Antibody substitutions against a cyanobacterial putative transcriptional regulator

The target, a putative transcriptional regulator from Cyanophyceae: MPVTEPLSTAILVKEIRKRLGLTQVQFAQVLGVSFQSVNRWERSKTKPLPIVLKLLEVMVREMGENGSDLLAKYFVNQY

The starting antibody Fv: VH: QVQLVQSGAEVKKPGASVKVSCKAFGYNFTNRNIHWVRQAPGQGLEWVGWINGNIDLLNYAQKFQGRVTMTRDTSISTAYMELSRLRSDDTAVYYCARPGVDDSEFEIWGQGTMVTVSS VL: DIQMTQSPSSVSASVGDRVTIACRASESIINALNWYQQRPGKAPQLLIYAASNLQSGVPSRFSGSGSGTDFTLTINSLQPEDFATYYCQQAYSLTLTFGGGTKLEIK

The site comprises the target's Leu20 to Val30, where a short loop joins two helices, and a helical patch at Glu62, Met63 and Asn66. CDR-H1 and CDR-H2 meet that patch and the region around Leu20, while CDR-H3 and CDR-L3 face the helix bearing Gln26. Antibody residues carry H: or L: for the heavy or light chain and are numbered sequentially along each; target residues have no prefix. All structures and outcomes here come from computation, not measurement.

1. With histidine in place of H:Asn52, is the antibody expected to bind less or more avidly than the start? Prediction: less avidly. This CDR-H2 asparagine hydrogen-bonds to the backbone of Leu20, whereas the mutant cannot be placed reliably on the target. In this sequence, the ring may cost that bond without supplying a replacement. The start remains the working design, the best so far, from which the next mutant is made.

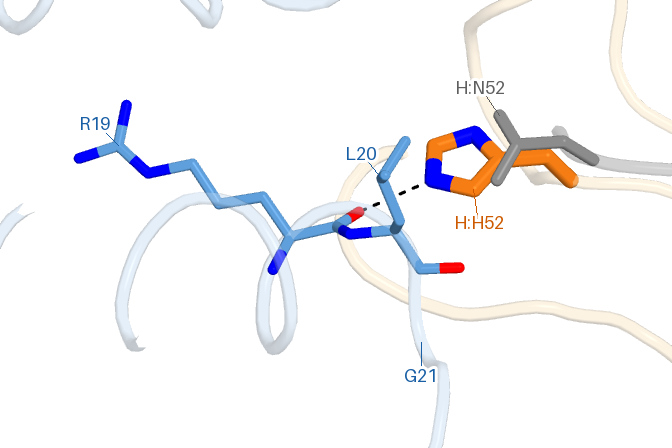
Histidine (orange) in place of H:Asn52 (gray), with target residues Arg19, Leu20 and Gly21 in blue. Dashes in these pictures mark polar contacts in a single prediction; the discussion ignores those that don't recur across predictions.

2. Is aspartate in place of H:Leu57 an improvement or a regression? Prediction: a regression. The CDR-H2 leucine rests against Leu20 and Val30, and the mutant has no dependable binding geometry. Burying a charge against these hydrophobic side chains is probably costly, so leucine stays.

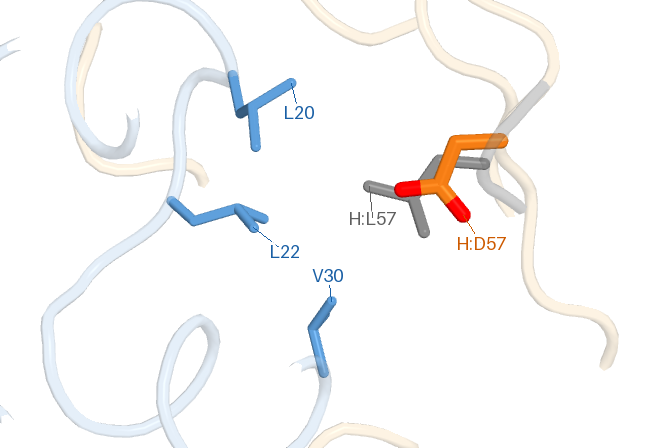
Aspartate in place of H:Leu57, overlaid on the earlier pose beside Leu20, Leu22 and Val30.

3. Is asparagine in place of H:Ser104 harmful or helpful to the complex? Prediction: harmful. Serine, in CDR-H3, hydrogen-bonds to Gln26; with asparagine, the antibody's position is uncertain. The amide can also form hydrogen bonds, but its reach may not suit the partners here. Serine is retained.

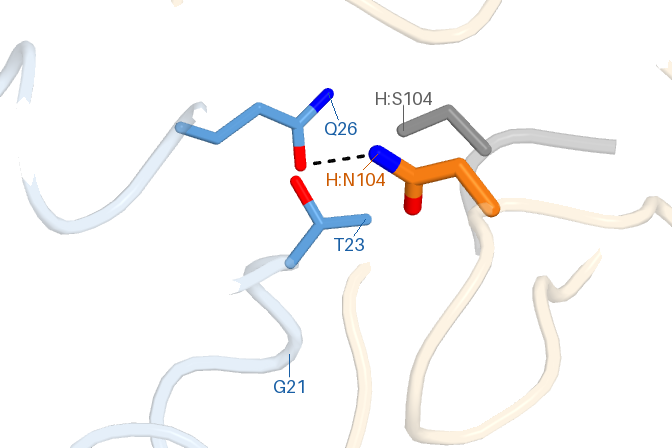
Asparagine in place of H:Ser104, near Gly21, Thr23 and Gln26.

4. Does threonine in place of H:Leu57 make a better binder? Prediction: no, a worse one. No clear arrangement of the complex emerges. Shorter and more polar than leucine, threonine probably covers Leu20 and Val30 poorly. Together with aspartate, it suggests a need for hydrophobic bulk, and leucine stays.

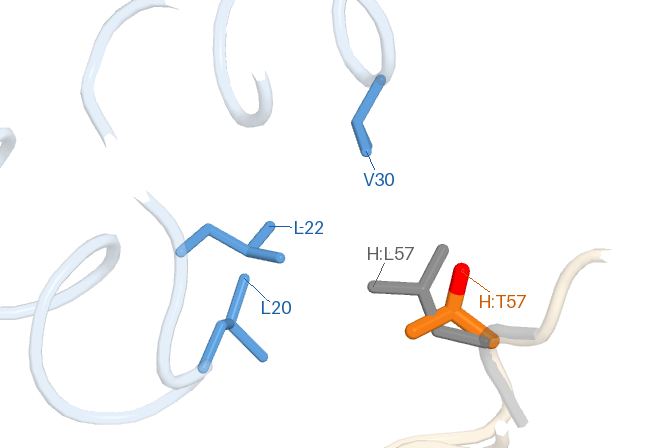
Threonine in place of H:Leu57, overlaid on the earlier pose beside Leu20, Leu22 and Val30.

5. Where does phenylalanine in place of H:Asn52 stand relative to the working design? Prediction: behind it. Phenylalanine's side chain cannot reproduce the hydrogen bond to the Leu20 backbone, which may explain why the mutant finds no settled position. It is set aside.

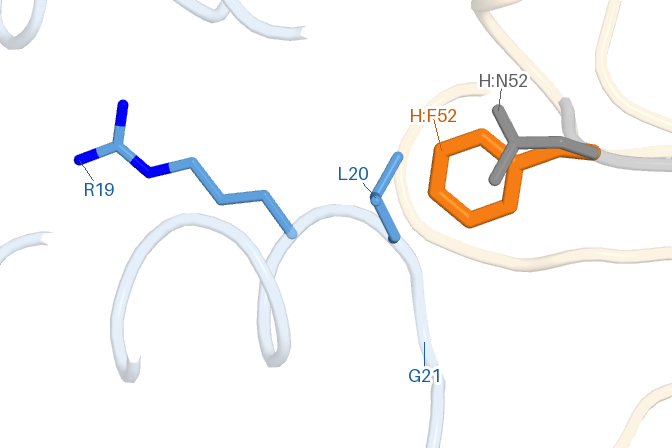
Phenylalanine in place of H:Asn52, overlaid on the earlier pose beside Arg19, Leu20 and Gly21.

6. With glutamine in place of H:Ser104, is binding expected to be less or more avid? Prediction: more avid. Where serine hydrogen-bonds to Gln26, glutamine lies against that residue and bonds to the backbone of Gly21. One methylene longer than asparagine, it plausibly has the reach to do both. This mutant becomes the working design.

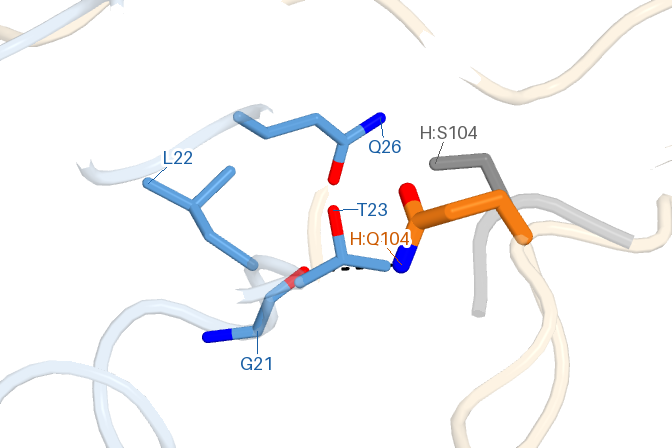
Glutamine in place of H:Ser104, with Gly21, Leu22, Thr23 and Gln26.

7. Is tryptophan in place of H:Asn54 an improvement or a regression? Prediction: a large regression. In the working design, this CDR-H2 asparagine nestles against Met63 and Asn66 and hydrogen-bonds to the latter. The mutant yields no trustworthy complex, perhaps because the indole is too bulky, and is dropped.

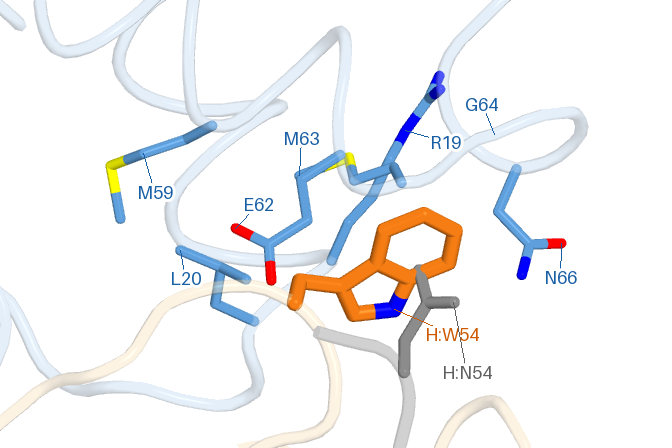
Tryptophan in place of H:Asn54, overlaid on the earlier pose among residues including Glu62, Met63 and Asn66.

8. Is arginine in place of H:Asn54 harmful or helpful? Prediction: very harmful. The fit against Met63 and Asn66 again gives way to an uncertain placement. Arginine and tryptophan differ chemically but are both large, suggesting that space is limited. Asparagine stays.

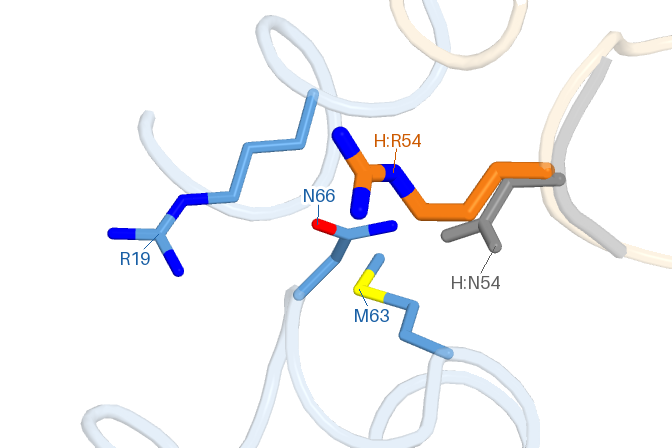
Arginine in place of H:Asn54, overlaid on the earlier pose beside Arg19, Met63 and Asn66.

9. Does asparagine in place of H:Ile55 make a better binder? Prediction: no, a far worse one. This CDR-H2 isoleucine bridges both parts of the site, touching Leu20, Glu62 and Met63. The mutant's contacts are unresolved, but a polar amide is probably a poor substitute for that hydrocarbon surface. Isoleucine is kept.

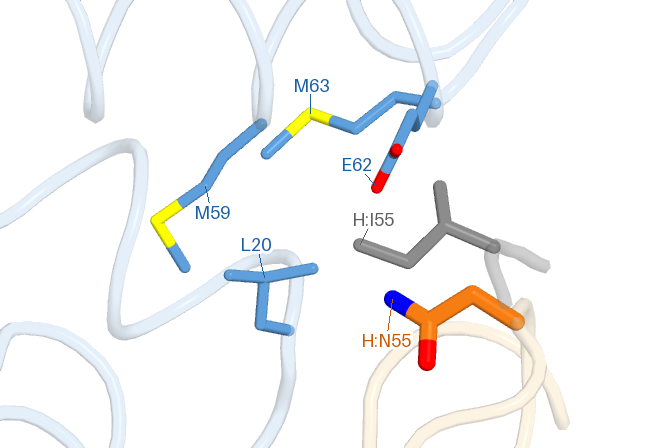
Asparagine in place of H:Ile55, with Leu20, Met59, Glu62 and Met63.

10. Where does phenylalanine in place of L:Tyr92 stand against the working design? Prediction: about level with it. Either ring at this CDR-L3 position leans on Val25, so the hydroxyl appears to contribute little. The working design keeps tyrosine.

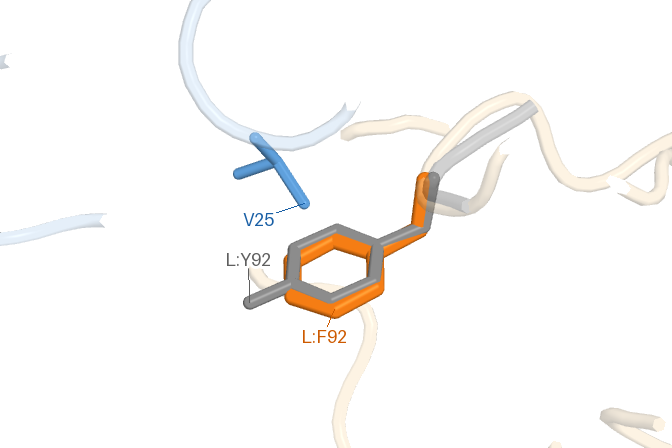
Phenylalanine in place of L:Tyr92, beside Val25.

11. With aspartate in place of H:Gln104, is binding expected to be less or more avid? Prediction: far less avid. Glutamine touches Gln26 and bonds to the Gly21 backbone, while the mutant lacks a convincing placement. Aspartate is shorter and its carboxylate cannot donate a hydrogen bond, either of which could matter. Glutamine stays.

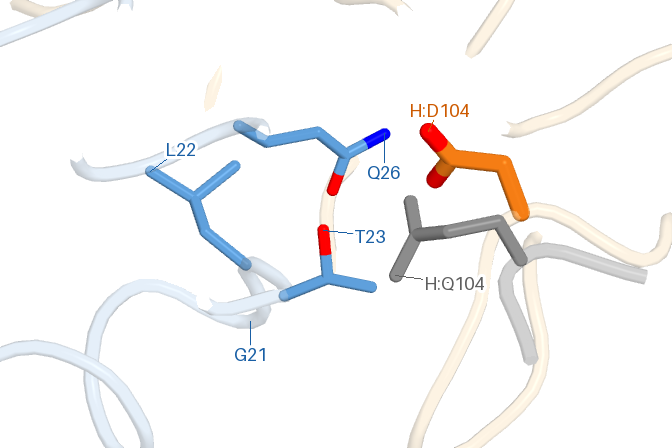
Aspartate in place of H:Gln104, overlaid on the earlier pose beside Gly21, Leu22, Thr23 and Gln26.

12. Is histidine in place of H:Asn52 an improvement or a regression over the present working design? Prediction: an improvement. Histidine trades asparagine's bond to the Leu20 backbone for one to the Arg19 backbone, and rests on Leu20. In CDR-H1, H:Thr30 gains packing against Asn66 and H:Asn31 against Arg19. Only H:Gln104 distinguishes this mutant from the first, so it may steady an arrangement that histidine can exploit. Histidine is carried forward.

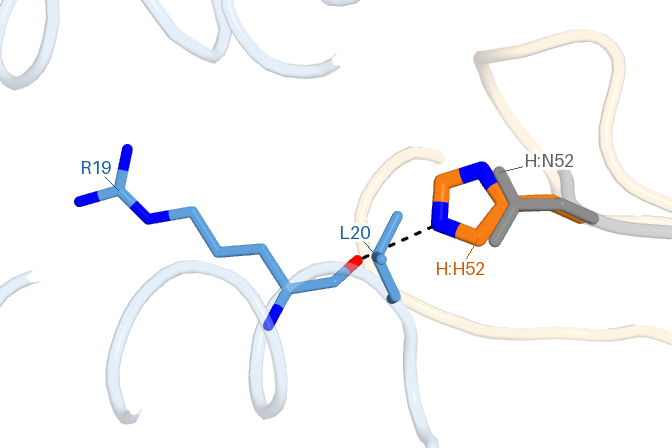
Histidine in place of H:Asn52, with Arg19 and Leu20.

13. Is glycine in place of L:Ser93 harmful or helpful to the complex? Prediction: very harmful. The serine's backbone hydrogen-bonds to Gln26, and the mutant cannot be positioned with confidence. Glycine could make the same bond, so the contacts leave this unexplained, though it may loosen CDR-L3 in this sequence. The working design is unchanged.

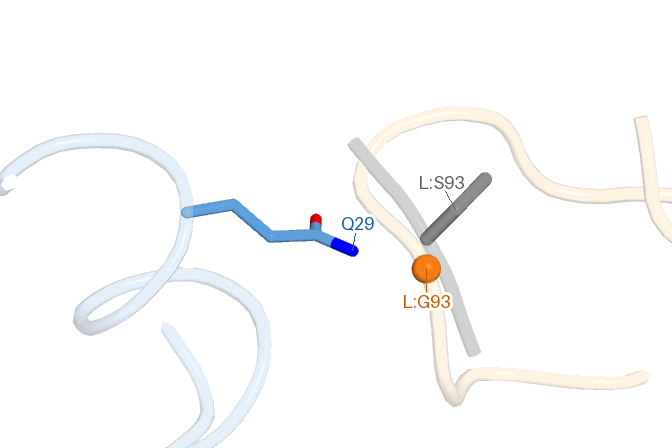
Glycine in place of L:Ser93, near Gln29.

14. Does lysine in place of L:Gln55 make a better binder? Prediction: yes, it does. The substitution adds a positive charge to CDR-L2, but neither residue touches the target consistently, so contacts do not account for the gain. Lysine joins the working design.

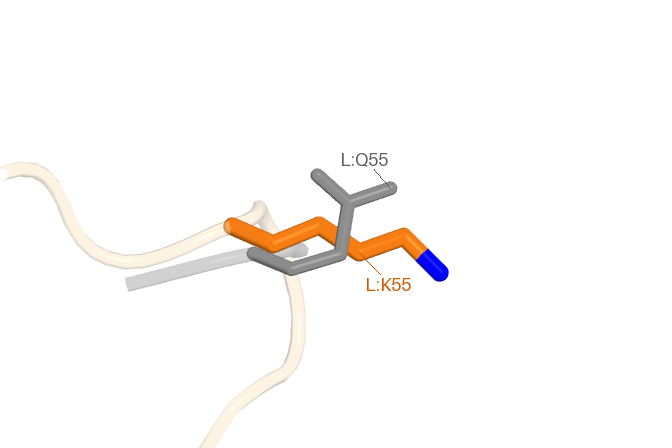
Lysine in place of L:Gln55, with no target residue near enough to draw.

15. Where does histidine in place of H:Thr30 stand relative to the working design? Prediction: far behind it. Both residues sit against Asn66 from CDR-H1, so no lost contact explains the drop. The larger ring may simply fit less well. Threonine stays.

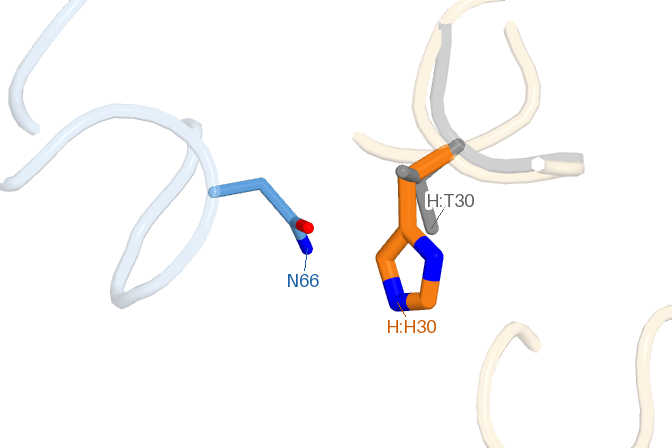
Histidine in place of H:Thr30, beside Asn66.

16. With asparagine in place of H:Gly100 and glycine in place of L:Ser93, is binding expected to be less or more avid? Prediction: more avid. Neither residue at the CDR-H3 position makes a lasting target contact, and L:Gly93 keeps the backbone bond to Gln26, so the contacts offer no explanation. This mutant differs from mutant 13 by both H:Asn100 and L:Lys55, and neither new substitution can be credited alone. Both are kept.

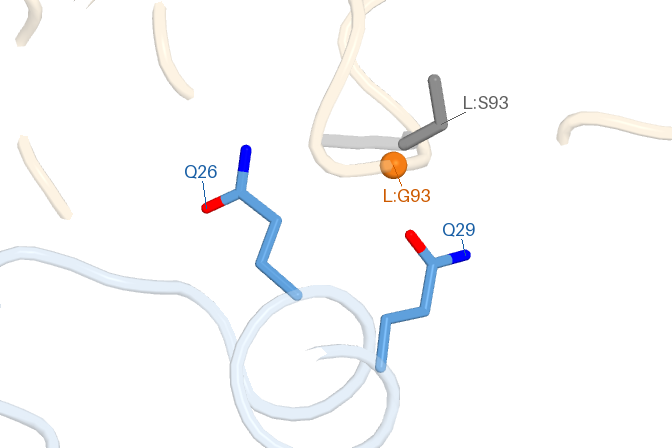
Glycine in place of L:Ser93, with Gln26 and Gln29.

Mutant 16 is the best design overall and is predicted to be far better than the start. It carries H:His52, H:Asn100, H:Gln104, L:Lys55 and L:Gly93, and its interface is modelled with confidence.

Its sequence: VH: QVQLVQSGAEVKKPGASVKVSCKAFGYNFTNRNIHWVRQAPGQGLEWVGWIHGNIDLLNYAQKFQGRVTMTRDTSISTAYMELSRLRSDDTAVYYCARPNVDDQEFEIWGQGTMVTVSS VL: DIQMTQSPSSVSASVGDRVTIACRASESIINALNWYQQRPGKAPQLLIYAASNLKSGVPSRFSGSGSGTDFTLTINSLQPEDFATYYCQQAYGLTLTFGGGTKLEIK

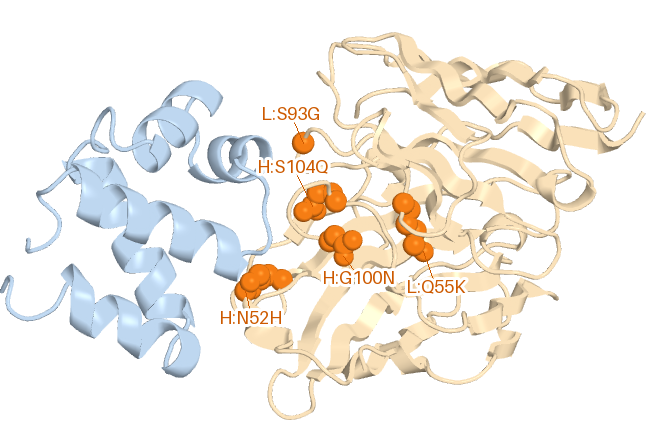
The whole final complex, with the target pale blue, the antibody pale orange and side chains that differ from the start as orange spheres.

The predictions favor a binder that hydrogen-bonds to the target's backbone from Arg19 to Gly21, here through H:Asn33, H:His52 and H:Gln104. Position H:104 does best with a long, neutral amide, and histidine at H:52 helps with that glutamine present but hurts with serine. Hydrophobic side chains surround these bonds: H:Trp50 on Leu22, H:Ile55 on Leu20 and Met63, H:Leu57 on Leu20 and Val30, and L:Leu94 along Gln26, Gln29 and Val30. Tyrosine or phenylalanine at L:92 serves to cover Val25. Near Met63 and Asn66, the compact polar residues H:Asn54 and H:Thr30 are preferred.

The predictions disfavor bulky replacements at H:30 and H:54, small polar or charged ones at H:55 and H:57, phenylalanine at H:52, and asparagine or aspartate at H:104. They support L:Gly93 only in the company of H:Asn100 and L:Lys55, so a substitution is best judged within the sequence that will carry it.